# A nanobody against a MarR family regulator

The target is a MarR family transcriptional regulator, possibly just one domain of it.

Target sequence: MADVDADYWTMADIAEHLGIKLRSVHTYRTRGDLPPEDHMIGRTPVWRPATITSWKRPGQGAGGGRPRKDASET

Its site combines an acidic N-terminal stretch (D3, D5, A6, D7, Y8, T10), the helical residues A12 and D13, and strand residues H39, M40, I41, T44 and V46, with G42 in the connecting loop. The binder is a 126-residue nanobody that meets this surface mainly through CDR2 and CDR3.

Starting nanobody: QVQLQESGGGLVQAGGSLRLSCAASGNTDNLKISGWYRQAPGKERELVASIIDVDITRYADSVKGRFTISRDNAKNTVYLQMNSLKPEDTAVYYCAAKRFTGIGVRYLRGNDADYWGQGTQVTVSS

Backbone model:
């Protein structure tokens, strides 16, 4: 379980919190599905725990993930 | 394997300013979590300000608006700018640091730092 008392989480902490592989968290970030990082520590992105606990992963709730932009309808 | 050396302490009248410096030497890899503590005679050491990397800062309520912590990564040096000094700021000031490990990132708190300086005296006369 990720350290709930930490001030910030790295992607490794997010992986532990969600119970998924670090590579899967990296994939979420690469696709732009993670919330924006709250800060960078050097080259390492970090998030406040609340940013992650309030985030709904794509496909994890009713209605699914982020709406896709459709060039014909926007 | 890390040495922290404080400088910039001294005697100053109330309302004055001082800037403390903390130079790190040795193996400074990932030494990104730093802070300043102080200890007045007969009191426990208390955290005054902490910084992660260059821009994630936190202050004790007693110094907010008067003290500013900063870091120069090129010099491996952390600073504490102390303005509007009061007699109750009189203490030995200690630089402290901990490595960023990539998991469970925390400001320094309590006495959980891995490395400590020898301290520098700050005395504020009324």

Numbering runs sequentially along each chain, with no antibody scheme applied. All structures and binding effects here are computed rather than measured. Each step mutates the nanobody and compares the variant with the incumbent, the best design so far.

## The middle of CDR3

Step 1. Suppose Y107H is swapped into CDR3. Would that be an upgrade for predicted binding?

Result: No, more of a wash. Histidine keeps tyrosine's backbone hydrogen bond and packing with target D7, which suggests that the smaller ring suffices. Binder R106 loses touch with target A6, and binder R109 loses its salt bridge to target D7, at no evident net cost. The starting design remains the incumbent.

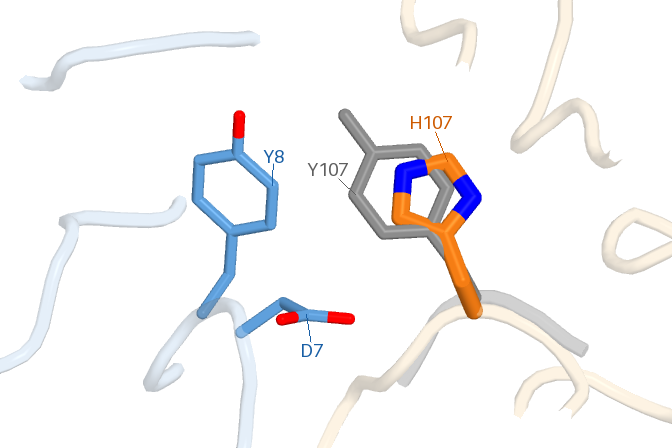
Y107H is shown beside target D7 and Y8, with the old side chain in gray, the new one in orange and target residues in blue. The close-ups each come from a single predicted structure, whose polar contacts are dashed; the discussion ignores those that don't recur across predictions.

Step 2. In predicted binding, is R106L, also in CDR3, an improvement or a regression?

Result: A regression. Arginine forms a salt bridge with target D3 and lies against target D5 and A6, whereas the leucine variant cannot be placed reliably. A hydrocarbon side chain probably suits this acidic patch poorly, since it offers neither charge nor hydrogen bonds. The mutation is dropped.

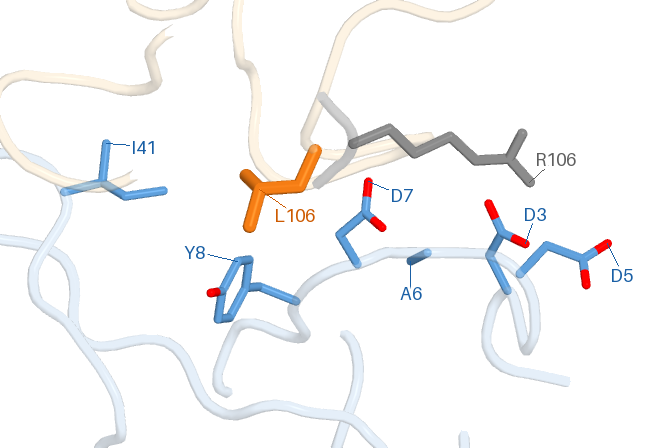
R106L is overlaid on the earlier design's pose, near target D3, D5, A6 and D7.

Step 3. Is the CDR3 pair G102Y+R106H likely to hurt the modelled interaction?

Result: No, it probably stays the same. Y102 retains glycine's backbone hydrogen bond to target T10 and adds packing against target T44. H106 trades the salt bridge with target D3 for a hydrogen bond, keeping contact with target A6 but not D5. The mutations may offset each other or both be neutral, and neither is kept.

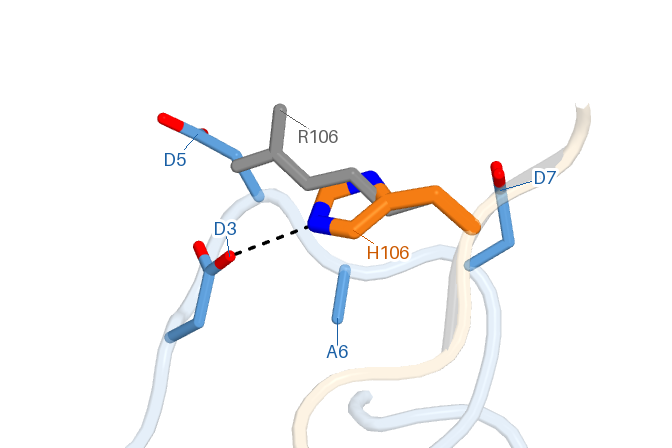
R106H is shown with target D3, D5, A6 and D7.

Step 4. Does F100H+G102S, again in CDR3, favour predicted binding or disfavour it?

Result: It disfavours it. In the incumbent, F100 rests on target T10, I41 and T44, while the G102 backbone bonds to target T10. The variant has no dependable modelled position. A more polar ring may suit those methyl-bearing side chains less well, but the serine could also be responsible. Both mutations are discarded.

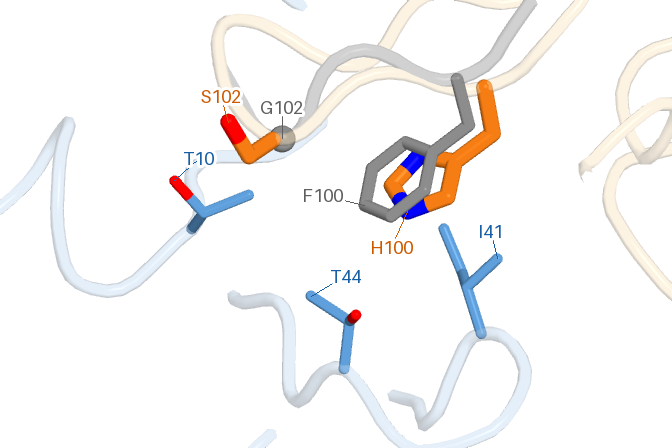
F100H+G102S is shown with target T10, I41 and T44.

Step 5. Does V105W, in the middle of CDR3, reduce predicted binding?

Result: Yes, it reduces it. Valine makes backbone-to-backbone hydrogen bonds with target D7 and Y8, and its side chain nestles against target Y8 and I41. With tryptophan, the binding geometry becomes uncertain. The large indole plausibly cannot fit while the backbones stay paired, and valine is retained.

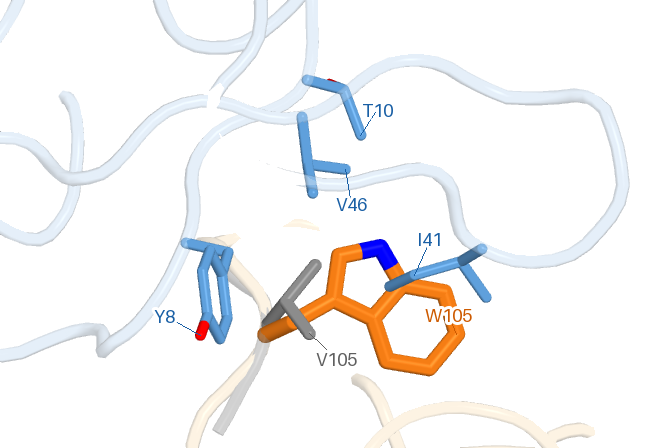
V105W is shown among target Y8, T10, I41 and V46.

## CDR3 and its base

Step 6. Would G104S be a gain or a loss for predicted binding?

Result: Neither one. Serine preserves glycine's backbone hydrogen bond to target D13 and adds contact with target D3, while binder R58 loses its salt bridge to target D7. There appears to be room for a small side chain, but the incumbent stands.

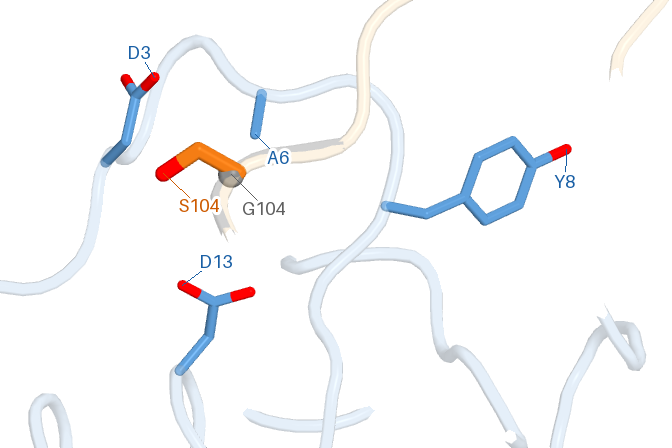
G104S is shown with target D3, A6, Y8 and D13.

Step 7. Suppose K98R+G104S is introduced, with position 98 at the base of CDR3. Would predicted binding get an upgrade?

Result: Yes, an upgrade. S104 again touches target D3 and keeps the backbone bond to target D13, while binder I56 slips off target I41. Neither lysine nor arginine at 98 touches the target consistently, so the contacts do not explain the gain. Because G104S alone is neutral, K98R probably contributes, perhaps by supporting the loop, though it may need the serine. This variant becomes the incumbent.

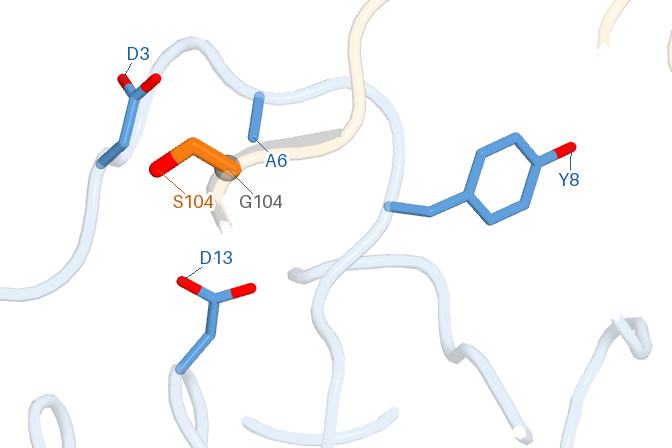
G104S, from the K98R+G104S variant, is shown near target D3, A6, Y8 and D13.

Step 8. Is Y107P a predicted improvement or a regression over the incumbent?

Result: A large regression. Tyrosine lies against target D7 and bonds to it through the backbone, but no trustworthy complex emerges with proline. Proline has no amide hydrogen and restricts backbone angles. Since histidine is tolerated here, a disturbed backbone is a likely cause, although losing the aromatic ring may also matter. Y107 stays.

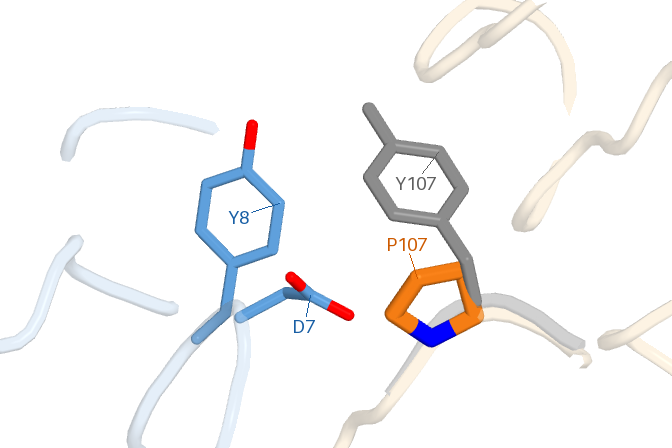
Y107P is superimposed on the earlier design's pose, beside target D7 and Y8.

## CDR2 and CDR3 across the site

Step 9. Is D53V, in CDR2, expected to hurt the interaction?

Result: Yes, it likely hurts it badly. Aspartate touches target I41 and hydrogen-bonds to the backbone of target G42, whereas the valine variant finds no convincing placement. Valine removes that bond and branches close to the main chain, which might strain CDR2 or crowd the target's loop. This step cannot separate those explanations, and the mutation is dropped.

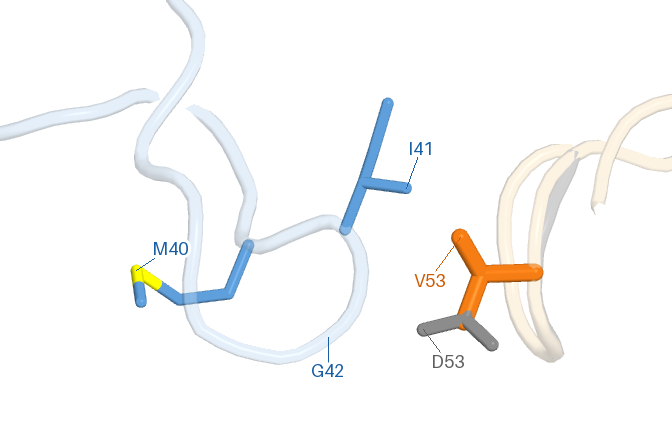
D53V is laid over the earlier design's pose, next to target M40, I41 and G42.

Step 10. Does R106K, in CDR3, favour or disfavour computed binding?

Result: It favours it. Lysine keeps the salt bridge to target D3 and lies against target A6, where the incumbent's arginine lies against D5. The positive charge is preserved, and the slimmer side chain may settle more easily into this acidic stretch. R106K joins K98R+G104S in the incumbent.

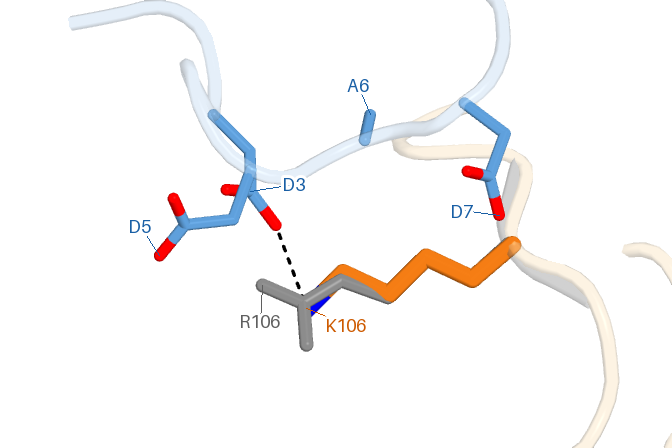
R106K is shown with target D3, D5, A6 and D7.

Step 11. Does V105I, one residue earlier, reduce predicted binding?

Result: Yes, it does. Isoleucine keeps the backbone bonds to target D7 and Y8 and the packing on target Y8 and I41, and it also reaches target T10 and V46. Wider contact is therefore no guarantee of a better fit. Taken with V105W, this suggests a space that valine already fills, so V105 remains.

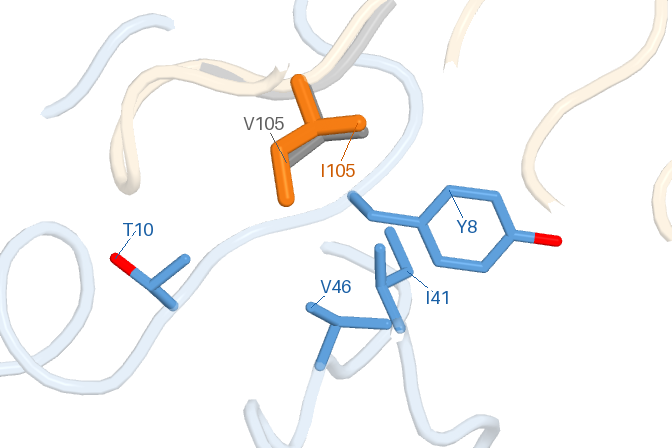
V105I is shown among target Y8, T10, I41 and V46.

Step 12. Would I56Y+G102R, spanning CDR2 and CDR3, be a predicted gain or loss for binding?

Result: A large loss. Isoleucine lies against target Y8, H39 and I41. Tyrosine keeps only H39 of these and adds a hydrogen bond to the backbone of target M40, while R102 preserves the backbone bond to target T10.

Elsewhere, binder K32 and D53 leave target I41, and binder F100 leaves target T10. Binder Y107 gains contact with target Y8, and binder R109 bonds to the backbone of target D5. Weaker packing around target I41 may explain the loss, but neither mutation can be blamed individually. Both are set aside.

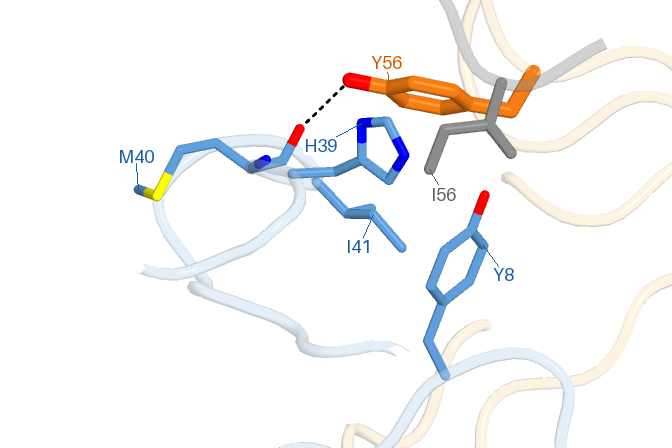
I56Y is shown with target Y8, H39, M40 and I41.

Step 13. Suppose S104Y goes into CDR3. Would that upgrade modelled binding?

Result: No, it is a large downgrade. The backbone bond to target D13 survives, but tyrosine rests on target A6 instead of serine's partner, D3. Glycine and serine are both accommodated here, so the ring is probably too bulky, although the contacts alone do not account for so large a drop. Serine stays.

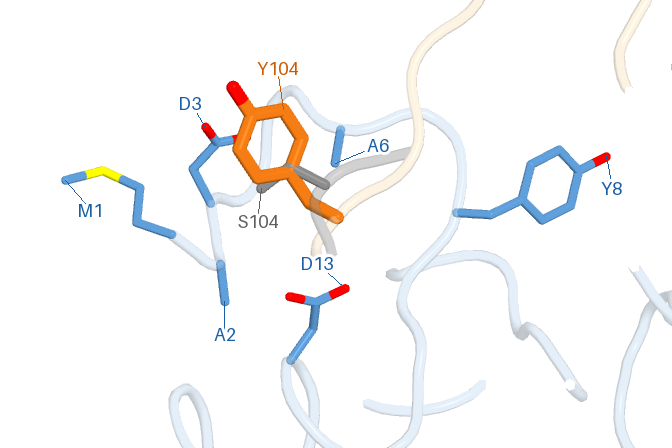
S104Y is shown near target M1, A2, D3, A6, Y8 and D13.

## The target's strands and acidic stretch

Step 14. For predicted binding, is I56V in CDR2 an improvement or a regression?

Result: A regression. Valine still meets target Y8 and H39 but no longer reaches I41. Being one carbon shorter than isoleucine, it probably leaves this hydrophobic surface less well covered. The incumbent is unchanged.

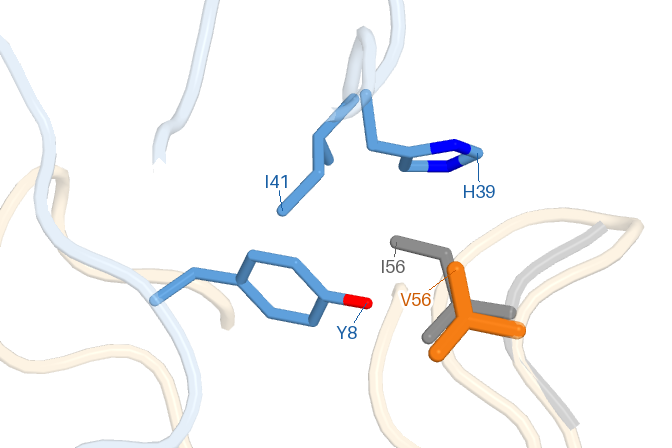
I56V is shown with target Y8, H39 and I41.

Step 15. Is I56M likely to hurt the computed interaction?

Result: No, it should actually help. Methionine contacts target Y8, H39 and I41, just as isoleucine does, and binder Y107 gains packing against target Y8. A long, flexible, unbranched side chain may follow this surface more closely than a short or rigid one. I56M enters the incumbent.

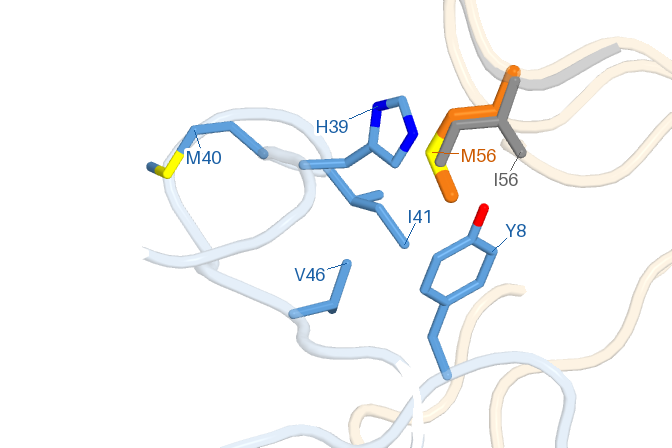
I56M is shown among target Y8, H39, M40, I41 and V46.

Step 16. Does F100N+K106E, in CDR3, favour predicted binding or disfavour it?

Result: It strongly disfavours it. The incumbent's F100 covers target T10, I41 and T44, and its K106 pairs with target D3 and touches A6. The variant's position on the target is unresolved. Asparagine gives up a hydrophobic ring, and glutamate would bring negative charge to an acidic patch. Either could be costly, and neither is kept.

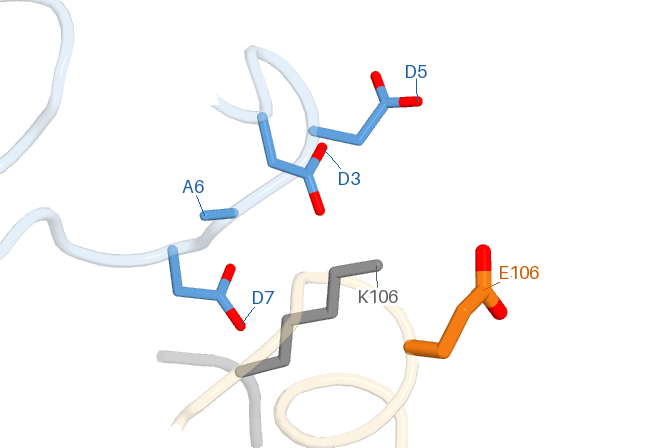
K106E is overlaid on the earlier design's pose, near target D3, D5, A6 and D7.

Step 17. Does D53Y, in CDR2, reduce expected binding?

Result: No, binding is predicted to hold. Tyrosine gives up aspartate's hydrogen bond to the backbone of target G42 and instead lies against target I41 and G42. That bond is thus apparently replaceable. The D53V outcome may reflect valine's branching, or its inability to supply either the bond or a ring's broad contact. D53 is retained.

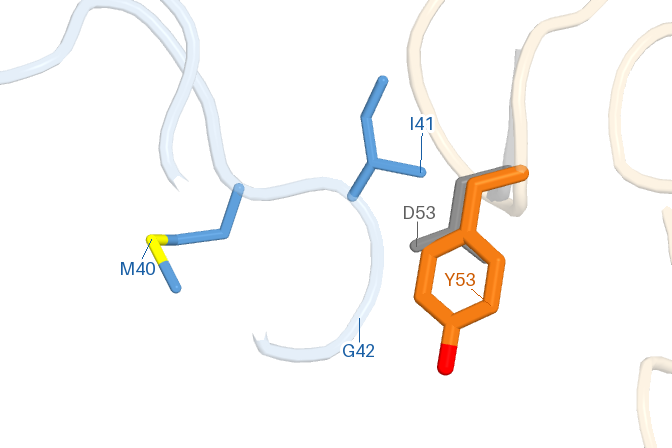
D53Y is shown beside target M40, I41 and G42.

## What this target wants

The best design carries I56M+K98R+G104S+R106K. It is predicted to bind far better than the starting nanobody, and its interface is modelled with confidence.

Final nanobody: QVQLQESGGGLVQAGGSLRLSCAASGNTDNLKISGWYRQAPGKERELVASIIDVDMTRYADSVKGRFTISRDNAKNTVYLQMNSLKPEDTAVYYCAARRFTGISVKYLRGNDADYWGQGTQVTVSS

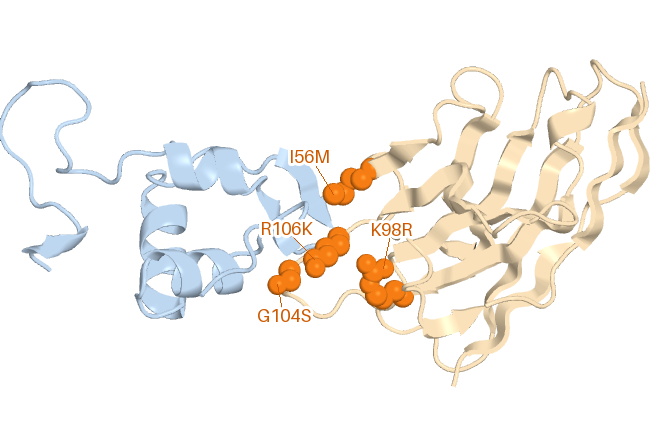
The final complex is shown with the target in pale blue, the binder in pale orange and the side chains that differ from the start as orange spheres.

The predictions favour close packing around target I41 and Y8. Binder K32, I52, D53, M56, F100 and V105 all meet target I41. Position 56 does best with methionine, and 105 with valine rather than anything larger that was tried. Phenylalanine is the safer choice at 100, though its polar replacements appear only in paired mutations. Position 53 accepts aspartate or tyrosine.

They also favour a CDR3 backbone able to hydrogen-bond along the target: binder 102 to T10, 104 to D13, 105 to D7 and Y8, and 107 to D7. That goes with a small residue at 104 and tyrosine or histidine at 107. Lysine at 106 best complements target D3, and binder R58 pairs with target D7. Arginine at 98, alongside S104, seems to help indirectly.

The predictions argue against bulk at 104 or 105, proline at 107, valine at 53 or 56, and leucine at 106. Glutamate at 106 and the I56Y+G102R pair also look best avoided, although both warnings rest on combined mutations.